The target was a NUDIX domain-containing protein from Chloroflexota, possibly one domain of a longer chain. NUDIX proteins are typically hydrolases that cleave nucleoside diphosphates linked to another group.

Target sequence: MPISAYVAKLRAKIGNDLLLLPGVTAVVINSRDEVLLQLRRDTETWAPPSGGVEPGETVADAAIREVFEETGIAVAPARIVAVLSGRGYVVTYPNGDQMATVTTVFRCRPADDSTPRVNDDESLAIRYFPRDDLPENMLPRHRRIIALALKDCAPPYFDPPAQ

The binder was a helical miniprotein of 93 residues.

Starting binder sequence: GDELVKEFKEVFLKYAKNEEQKEYIEEAVESVIFLLKKKDKSEATLFSLIQFIQEYSYNIDVDIDDVLEDVLEFLDDEDKEDLKELFDNIFNR

Predicted structure:
Amino acid sequence: MPISAYVAKLRAKIGNDLLLLPGVTAVVINSRDEVLLQLRRDTETWAPPSGGVEPGETVADAAIREVFEETGIAVAPARIVAVLSGRGYVVTYPNGDQMATVTTVFRCRPADDSTPRVNDDESLAIRYFPRDDLPENMLPRHRRIIALALKDCAPPYFDPPAQ
Amino acid sequence: GDELVKEFKEVFLKYAKNEEQKEYIEEAVESVIFLLKKKDKSEATLFSLIQFIQEYSYNIDVDIDDVLEDVLEFLDDEDKEDLKELFDNIFNR
Repeated sequence: MPISAYVAKLRAKIGNDLLLLPGVTAVVINSRDEVLLQLRRDTETWAPPSGGVEPGETVADAAIREVFEETGIAVAPARIVAVLSGRGYVVTYPNGDQMATVTTVFRCRPADDSTPRVNDDESLAIRYFPRDDLPENMLPRHRRIIALALKDCAPPYFDPPAQ
Repeated sequence: GDELVKEFKEVFLKYAKNEEQKEYIEEAVESVIFLLKKKDKSEATLFSLIQFIQEYSYNIDVDIDDVLEDVLEFLDDEDKEDLKELFDNIFNR
């Protein structure tokens, strides 16, 4: 998975050591109650668009940029669904890189009826799925994130204190 | 198929301490069955299994090595070796 120029510069200085970075996940739901998902090359599982926040961006800016970069869909963030953080969100990649994220999850709507497409080399496929017919090859956390975004009046979720 | 799903559920439900955890486990099993059923496990599939193991261990508060051993029981010898190697590499074992 290609990393941003910003992260690449950090990796050149610290190698594989743990980086703590802000991230976003965008659950894009259209007017037909369909959810926009990507089939990720690295896991071969379906997931909402996601990625890192770059210097100077708001989390909303990052969500808009990531959805467009991955799918070609312009979106408007509607609300924050969750902030995900803590020990459960540390990944060590096969190349040894360690990354932890503090991730803001947005529910987004598409700005128009454009057809989504594979728009980068990190996705094998891009599709809308009916909310009641989501794909089966999905990691539990992504299924949970979508479920949270589909609740209309829920307050944003946050991970509880570890105590 | 159906037998695999039932057996997998039984193994992982043993960790459930309450109804919330039981619900999580049942959803997690449903989500990962596709990975277990693949005949030839690509690097991406093995990495997805590692992510499942990490996520499960965290959410249920079970030692990650115990979760690994339970997942290994559902793999053939070649896939076991491949998953163990990837796990050891990722976690510096």

The target site combined three surfaces. One was a polar and acidic edge around target Arg41, Asp42, Thr43 and Glu44. Another was a strand with nonpolar and aromatic character, from target Val90 to Tyr93, ending at Pro94. The third was a segment from target Glu136 to Arg143, in which Pro140 offered a nonpolar surface and Arg141 and Arg143 carried positive charge. In the starting model, binder helices 2 and 3 covered most of this site and helix 5 reached target Thr92 and Pro94. The structures and the outcomes alike were computed, and no experiment has yet tested any of the effects described here.

Trial 1 made the change p.Tyr24Phe in binder helix 2, and predicted binding was essentially unchanged. The working design stayed as it was. Tyr24 had only grazed target Pro140, whereas Phe24 packed against it. Elsewhere, binder Ser31 lost its packing on Pro140 and binder Gln54 lost a hydrogen bond to the backbone of target Val90, while binder Thr45 gained one to target Glu44. These mixed shifts may have offset one another.

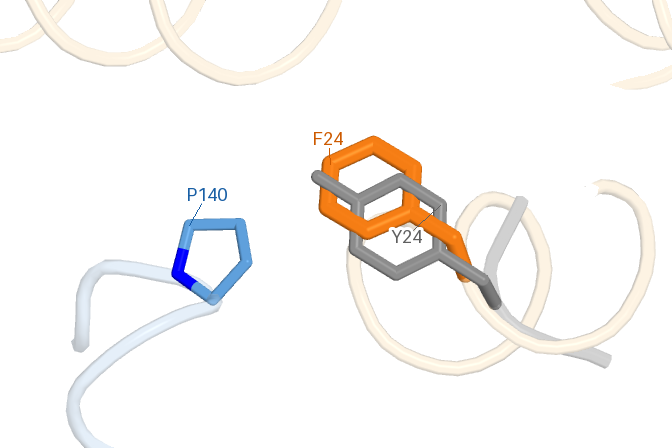
Close-up of p.Tyr24Phe beside target Pro140, with the old side chain in gray, the new one in orange and the target residue in blue. The close-ups each come from a single predicted structure, whose polar contacts are dashed; the description keeps to bonds found in a majority of the models.

Trial 2 combined p.Glu30Asp in helix 2 with p.Phe47His in helix 3, and the pair ranked worse. The working design was retained. Phe47 had packed on target Thr43, Tyr93 and Pro94; His47 made only slight contact with that area. Asp30 came marginally near target Glu136, where Glu30 had made no steady contact. The loss of nonpolar packing at position 47 probably mattered, although the two changes were not separated.

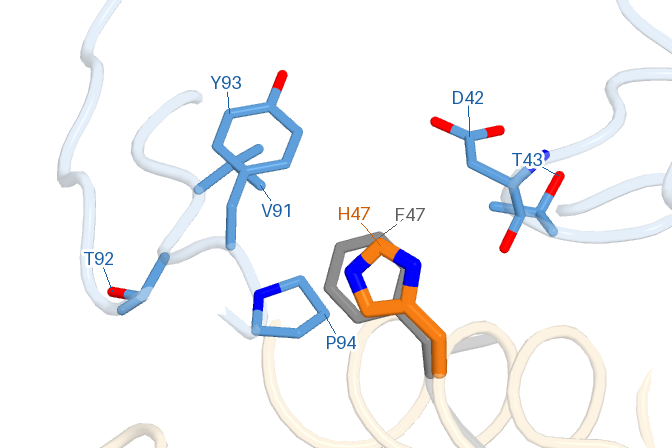
Close-up of p.Phe47His with target Asp42, Thr43, Val91, Thr92, Tyr93 and Pro94.

Trial 3 made the change p.Phe52Thr in helix 3, and the modelled interface improved. Thr52 was carried forward. Phe52 had made only marginal contact with target Pro140, while the smaller Thr52 packed on it. Binder Phe47 also gained packing on target Val91, although binder Glu30 now lay near target Glu136, a pairing of like charges. A plausible reading is that a compact side chain suited this spot better than a large ring.

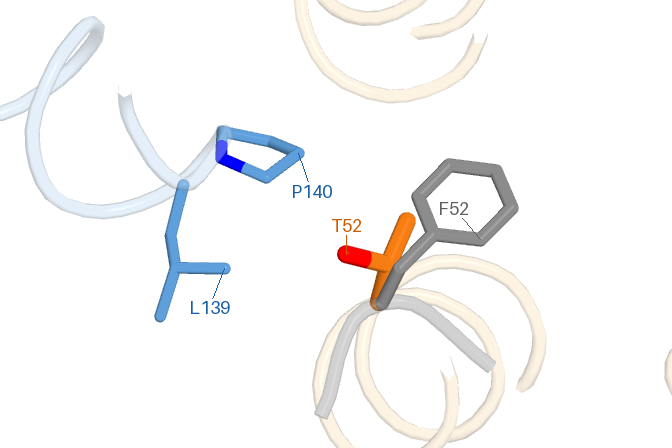
Close-up of p.Phe52Thr with target Leu139 and Pro140.

Trial 4 made the change p.Ala44Leu near the start of helix 3, and computed binding went down sharply. Ala44 was kept. This small residue had packed on target Thr43 and Glu44. With Leu44 the model gave no dependable placement of the binder, so no new contacts could be read. The larger nonpolar side chain may have been poorly suited to this partly acidic edge.

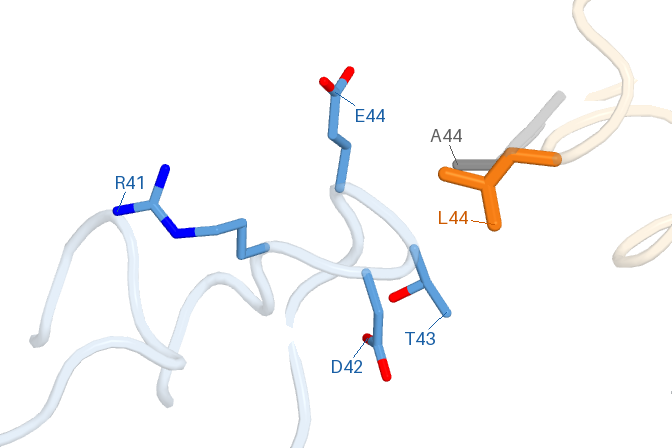
Close-up of p.Ala44Leu with target Arg41, Asp42, Thr43 and Glu44.

Trial 5 paired p.Gln51Met with p.Glu55Lys, both in helix 3, and was predicted to be strongly deleterious. Neither change was kept. Gln51 had hydrogen-bonded to target Arg141. Glu55 had packed on target Pro140 and Arg141, formed a salt bridge with Arg141 and hydrogen-bonded to its backbone. The variant's placement was too uncertain to interpret directly, but Lys55 would have replaced an attractive charge with a repulsive one opposite Arg141. The share owed to Met51 remained unknown.

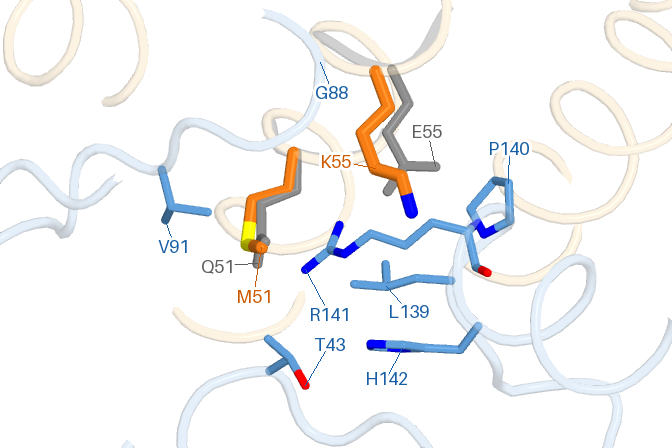
Close-up of p.Gln51Met and p.Glu55Lys, laid onto the earlier design's pose, with target Thr43, Gly88, Val91, Leu139, Pro140, Arg141 and His142.

Trial 6 joined p.Ala28Asn in helix 2 to p.Phe47Trp in helix 3, and predicted binding was greatly improved. Both changes entered the working design. Asn28 packed on target Pro140, as Ala28 had. Trp47 kept the packing of Phe47 on target Thr43, Val91, Tyr93 and Pro94, added Asp42, and hydrogen-bonded to the backbone of Thr92. Binder Ser31 gained a hydrogen bond to the backbone of target Glu136 but lost packing on Pro140, and binder Asn89 lost its bond to the backbone of Pro94. The larger aromatic surface of Trp47 may have helped, but the gain belonged to the pair.

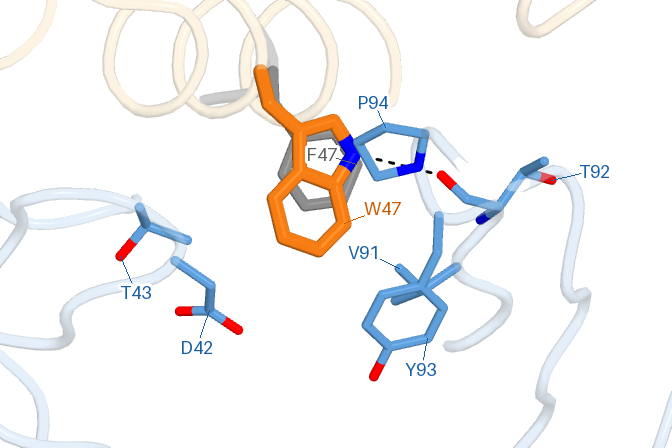
Close-up of p.Phe47Trp with target Asp42, Thr43, Val91, Thr92, Tyr93 and Pro94.

Trial 7 combined p.Ala44Arg with p.Gln51Asn in helix 3, and the result ranked far worse. The working design did not change. Ala44 had packed on target Thr43 and Glu44, while Gln51 had packed on target Leu139 and hydrogen-bonded to Arg141. The binder could not be positioned reliably after the changes. Arg44 offered a charge opposite to that of target Glu44, yet this did not rescue the pair; its length may have been a problem, as may the shorter Asn51.

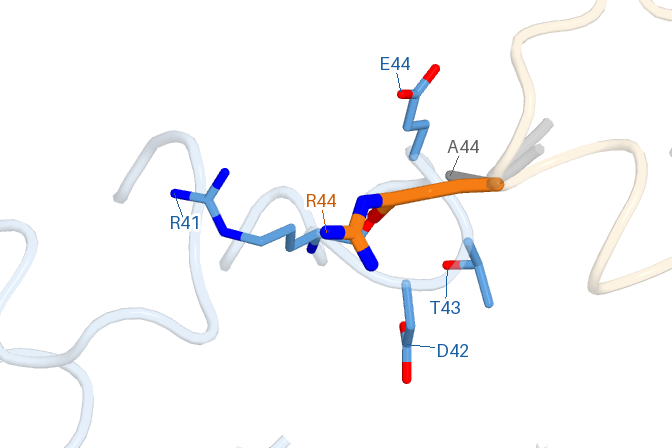
Close-up of p.Ala44Arg with target Arg41, Asp42, Thr43 and Glu44.

Trial 8 brought together p.Asn28His in helix 2 and p.Glu55Arg in helix 3, and the modelled interface deteriorated severely. Asn28 and Glu55 remained in place. Asn28 had packed on target Pro140, and Glu55 had held target Arg141 through a salt bridge. No trustworthy arrangement emerged for the variant. Arg55 would have faced Arg141 with like charge, a likely penalty, but any effect of His28 could not be separated from it.

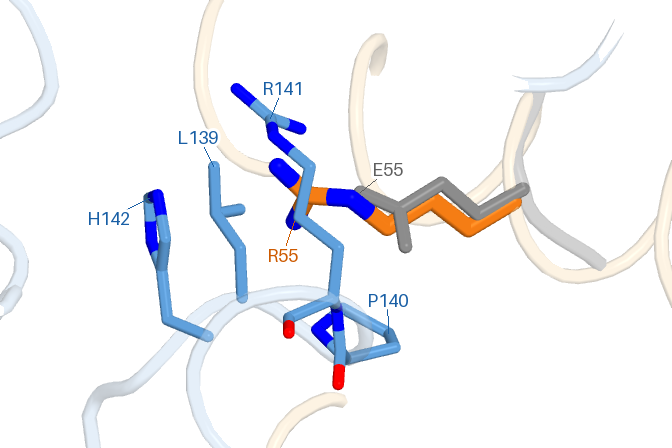
Close-up of p.Glu55Arg, laid onto the earlier design's pose, with target Leu139, Pro140, Arg141 and His142.

Trial 9 made two helix 2 changes, p.Tyr24Lys and p.Phe34Asn, and computed binding fell steeply. The working design was left alone. Lys24 lost the packing of Tyr24 on target Pro140. Asn34 exchanged the packing of Phe34 on target Asn137 for a hydrogen bond to the backbone of Glu136. Binder Ser31 lost its hydrogen bonds to target Arg143 and the Glu136 backbone, and binder Lys38 lost its salt bridge with target Glu44. Replacing two aromatic residues with polar ones probably weakened the nonpolar contact, though their separate costs were unresolved.

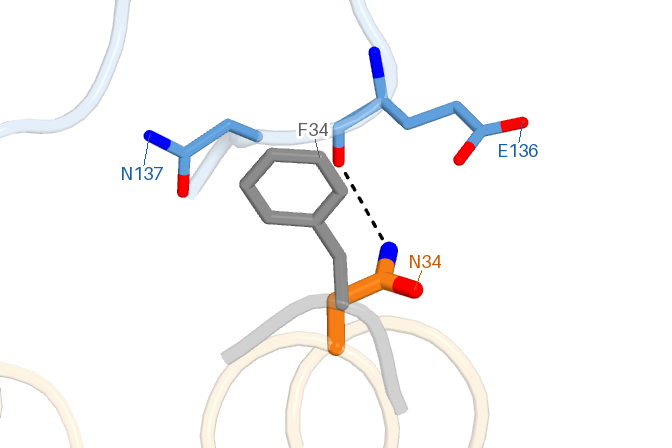
Close-up of p.Phe34Asn with target Glu136 and Asn137.

Trial 10 made the single change p.Trp47Gln in helix 3, and was predicted to be strongly deleterious. Trp47 was retained. Gln47 preserved the hydrogen bond to the backbone of target Thr92 but lost all the packing on target Asp42, Thr43, Val91, Tyr93 and Pro94. This suggested that the hydrogen bond alone could not replace the broad aromatic surface.

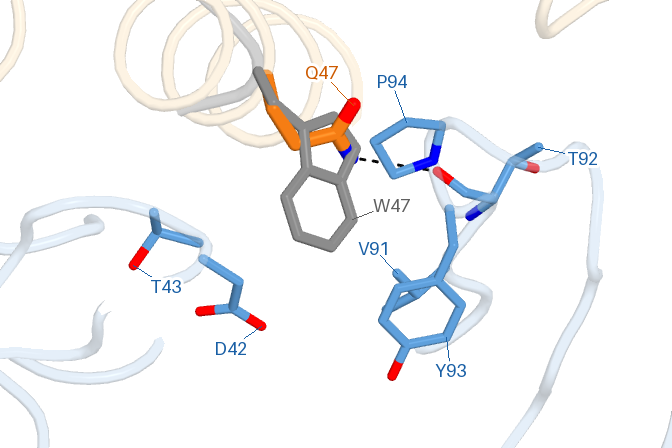
Close-up of p.Trp47Gln with target Asp42, Thr43, Val91, Thr92, Tyr93 and Pro94.

Trial 11 combined p.Glu55Lys with p.Tyr58Ser in helix 3, and ranked far worse. Both original residues stayed. Glu55 had paired with target Arg141, while Tyr58 had packed on target Arg87 and Gly88. The model was again unsure where the variant would sit. Reversing the charge opposite Arg141 was a probable liability; losing the Tyr58 ring may have added to it.

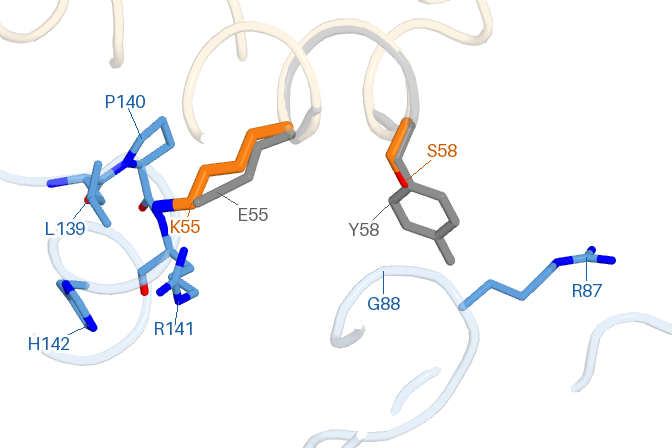
Close-up of p.Glu55Lys and p.Tyr58Ser, laid onto the earlier design's pose, with target Arg87, Gly88, Leu139, Pro140, Arg141 and His142.

Trial 12 joined p.Ser31Glu in helix 2 to p.Trp47Met in helix 3, and predicted binding was greatly reduced. The working design stood. Glu31 formed salt bridges with target Arg141 and Arg144, but the whole binder shifted. Met47 packed only on target Pro94, and binder Phe24's predecessor, Tyr24, lost Pro140, as did Asn28. Binder Phe34 gained packing on target Thr45, Met138 and Leu139. The new charge pairing evidently did not make up for the other losses, among which the Trp47 surface was probably important.

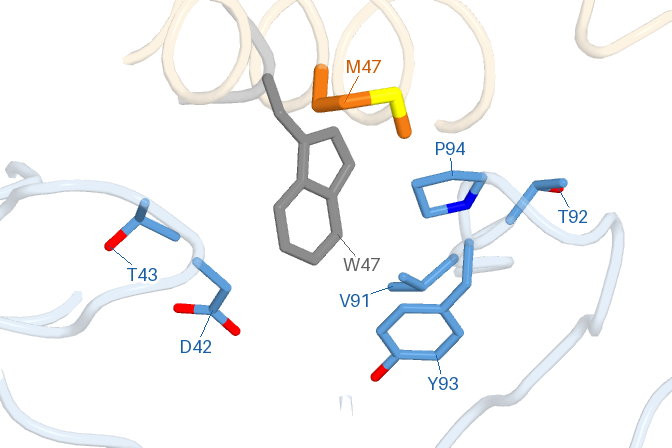
Close-up of p.Trp47Met with target Asp42, Thr43, Val91, Thr92, Tyr93 and Pro94.

Trial 13 combined p.Tyr24Phe in helix 2 with p.Ala44Pro in helix 3, and the modelled interface improved. Both changes were carried forward. Phe24 kept the packing on target Pro140. Pro44 retained contact with target Thr43 and Glu44 and added Asp42. Since p.Tyr24Phe alone had been neutral in an earlier background, Pro44 was the likelier source of the gain, perhaps through its compact nonpolar surface, but it was not tested alone.

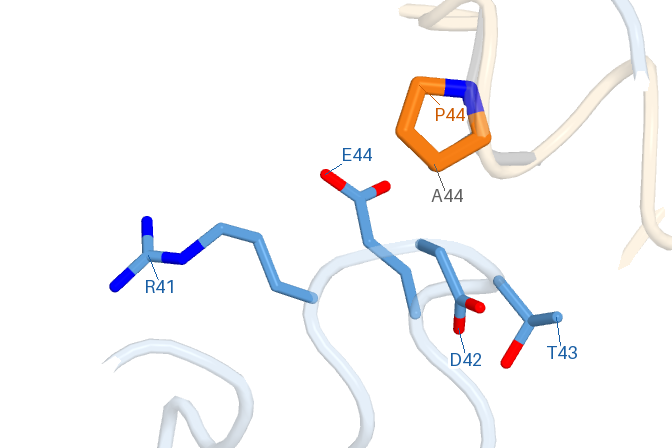
Close-up of p.Ala44Pro with target Arg41, Asp42, Thr43 and Glu44.

Trial 14 paired p.Leu35Ile in helix 2 with p.Glu55Arg in helix 3, and computed binding went down. The pair was not adopted. Ile35, like Leu35, made only marginal contact with the target. Arg55 packed on target Tyr89 and Pro140 and hydrogen-bonded to the Gly88 backbone, but lay close to Arg141 with like charge where Glu55 had formed a salt bridge. That reversal plausibly outweighed the new contacts. Binder Trp47 also lost its hydrogen bond to the Thr92 backbone.

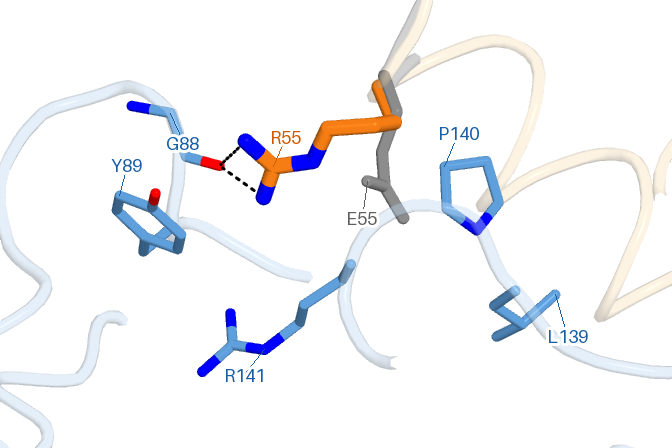
Close-up of p.Glu55Arg with target Gly88, Tyr89, Leu139, Pro140 and Arg141.

Trial 15 made the changes p.Lys14Gln in helix 1 and p.Ile90Thr in helix 5, and was predicted to be about neutral. The working design was unchanged. Position 14 made no steady target contact before or after. Thr90 kept packing on target Thr92 but lost Pro94, which binder Leu86 then covered. That substitution may have offset the loss, along with that of the Trp47 hydrogen bond to the Thr92 backbone.

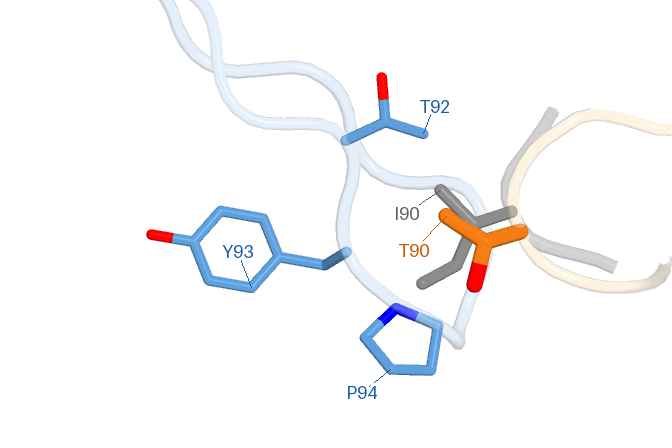
Close-up of p.Ile90Thr with target Thr92, Tyr93 and Pro94.

Trial 16 combined p.Glu27Pro in helix 2 with p.Ile90Lys in helix 5, and ranked far worse. Neither change was accepted. Pro27, like Glu27, only brushed target Arg143. Lys90 kept target Thr92 but lost Pro94, and binder Trp47 lost packing on target Asp42, Thr43 and Val91. The contacts did not show which change caused this; a proline within a helix and a charge at a nonpolar contact were both possible causes.

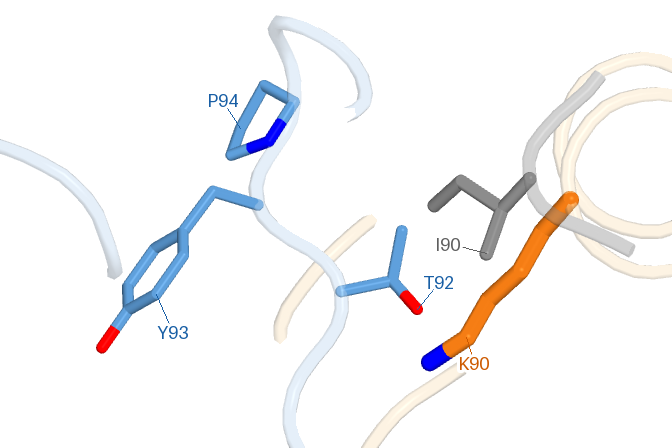
Close-up of p.Ile90Lys with target Thr92, Tyr93 and Pro94.

The best design overall was the one reached in trial 13, and it ranked far better than the starting binder. It carried p.Tyr24Phe, p.Ala28Asn, p.Ala44Pro, p.Phe47Trp and p.Phe52Thr.

Best binder sequence: GDELVKEFKEVFLKYAKNEEQKEFIEENVESVIFLLKKKDKSEPTLWSLIQTIQEYSYNIDVDIDDVLEDVLEFLDDEDKEDLKELFDNIFNR

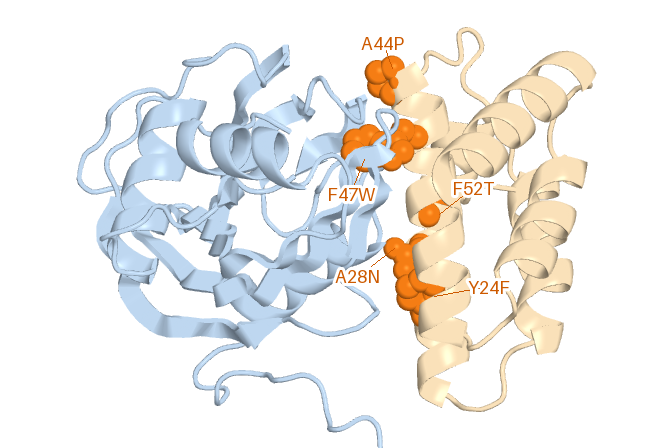
The whole complex of the best design, with the target in pale blue, the binder in pale orange and the side chains that differ from the start as orange spheres.

Taken together, the predictions favored a broad aromatic residue at binder position 47, against target Thr43, Val91, Tyr93 and Pro94. Trp47 was the best supported choice: Gln47 failed as a single change, while His47 and Met47 fell short in combinations. At position 55 they favored an acidic residue facing target Arg141; Lys and Arg were unfavorable each time, though always alongside another change. Position 44 appeared to need a compact side chain beside target Thr43 and Glu44. Leu44 was unfavorable alone and Arg44 in a pair, whereas Pro44 was accepted with Phe24.

Around target Pro140, the predictions favored Thr at position 52 and an aromatic ring at position 24, where Tyr and Phe were nearly equivalent. Asn28 was compatible with this surface, but its own contribution was unresolved. Keeping Phe34, Gln51 and Tyr58 was the cautious choice, since their replacements were tested only in unfavorable pairs. Position 90 tolerated Thr, while Lys there remained doubtful. The main things to avoid were positive charge facing Arg141, loss of the aromatic surface at position 47, and long side chains at position 44.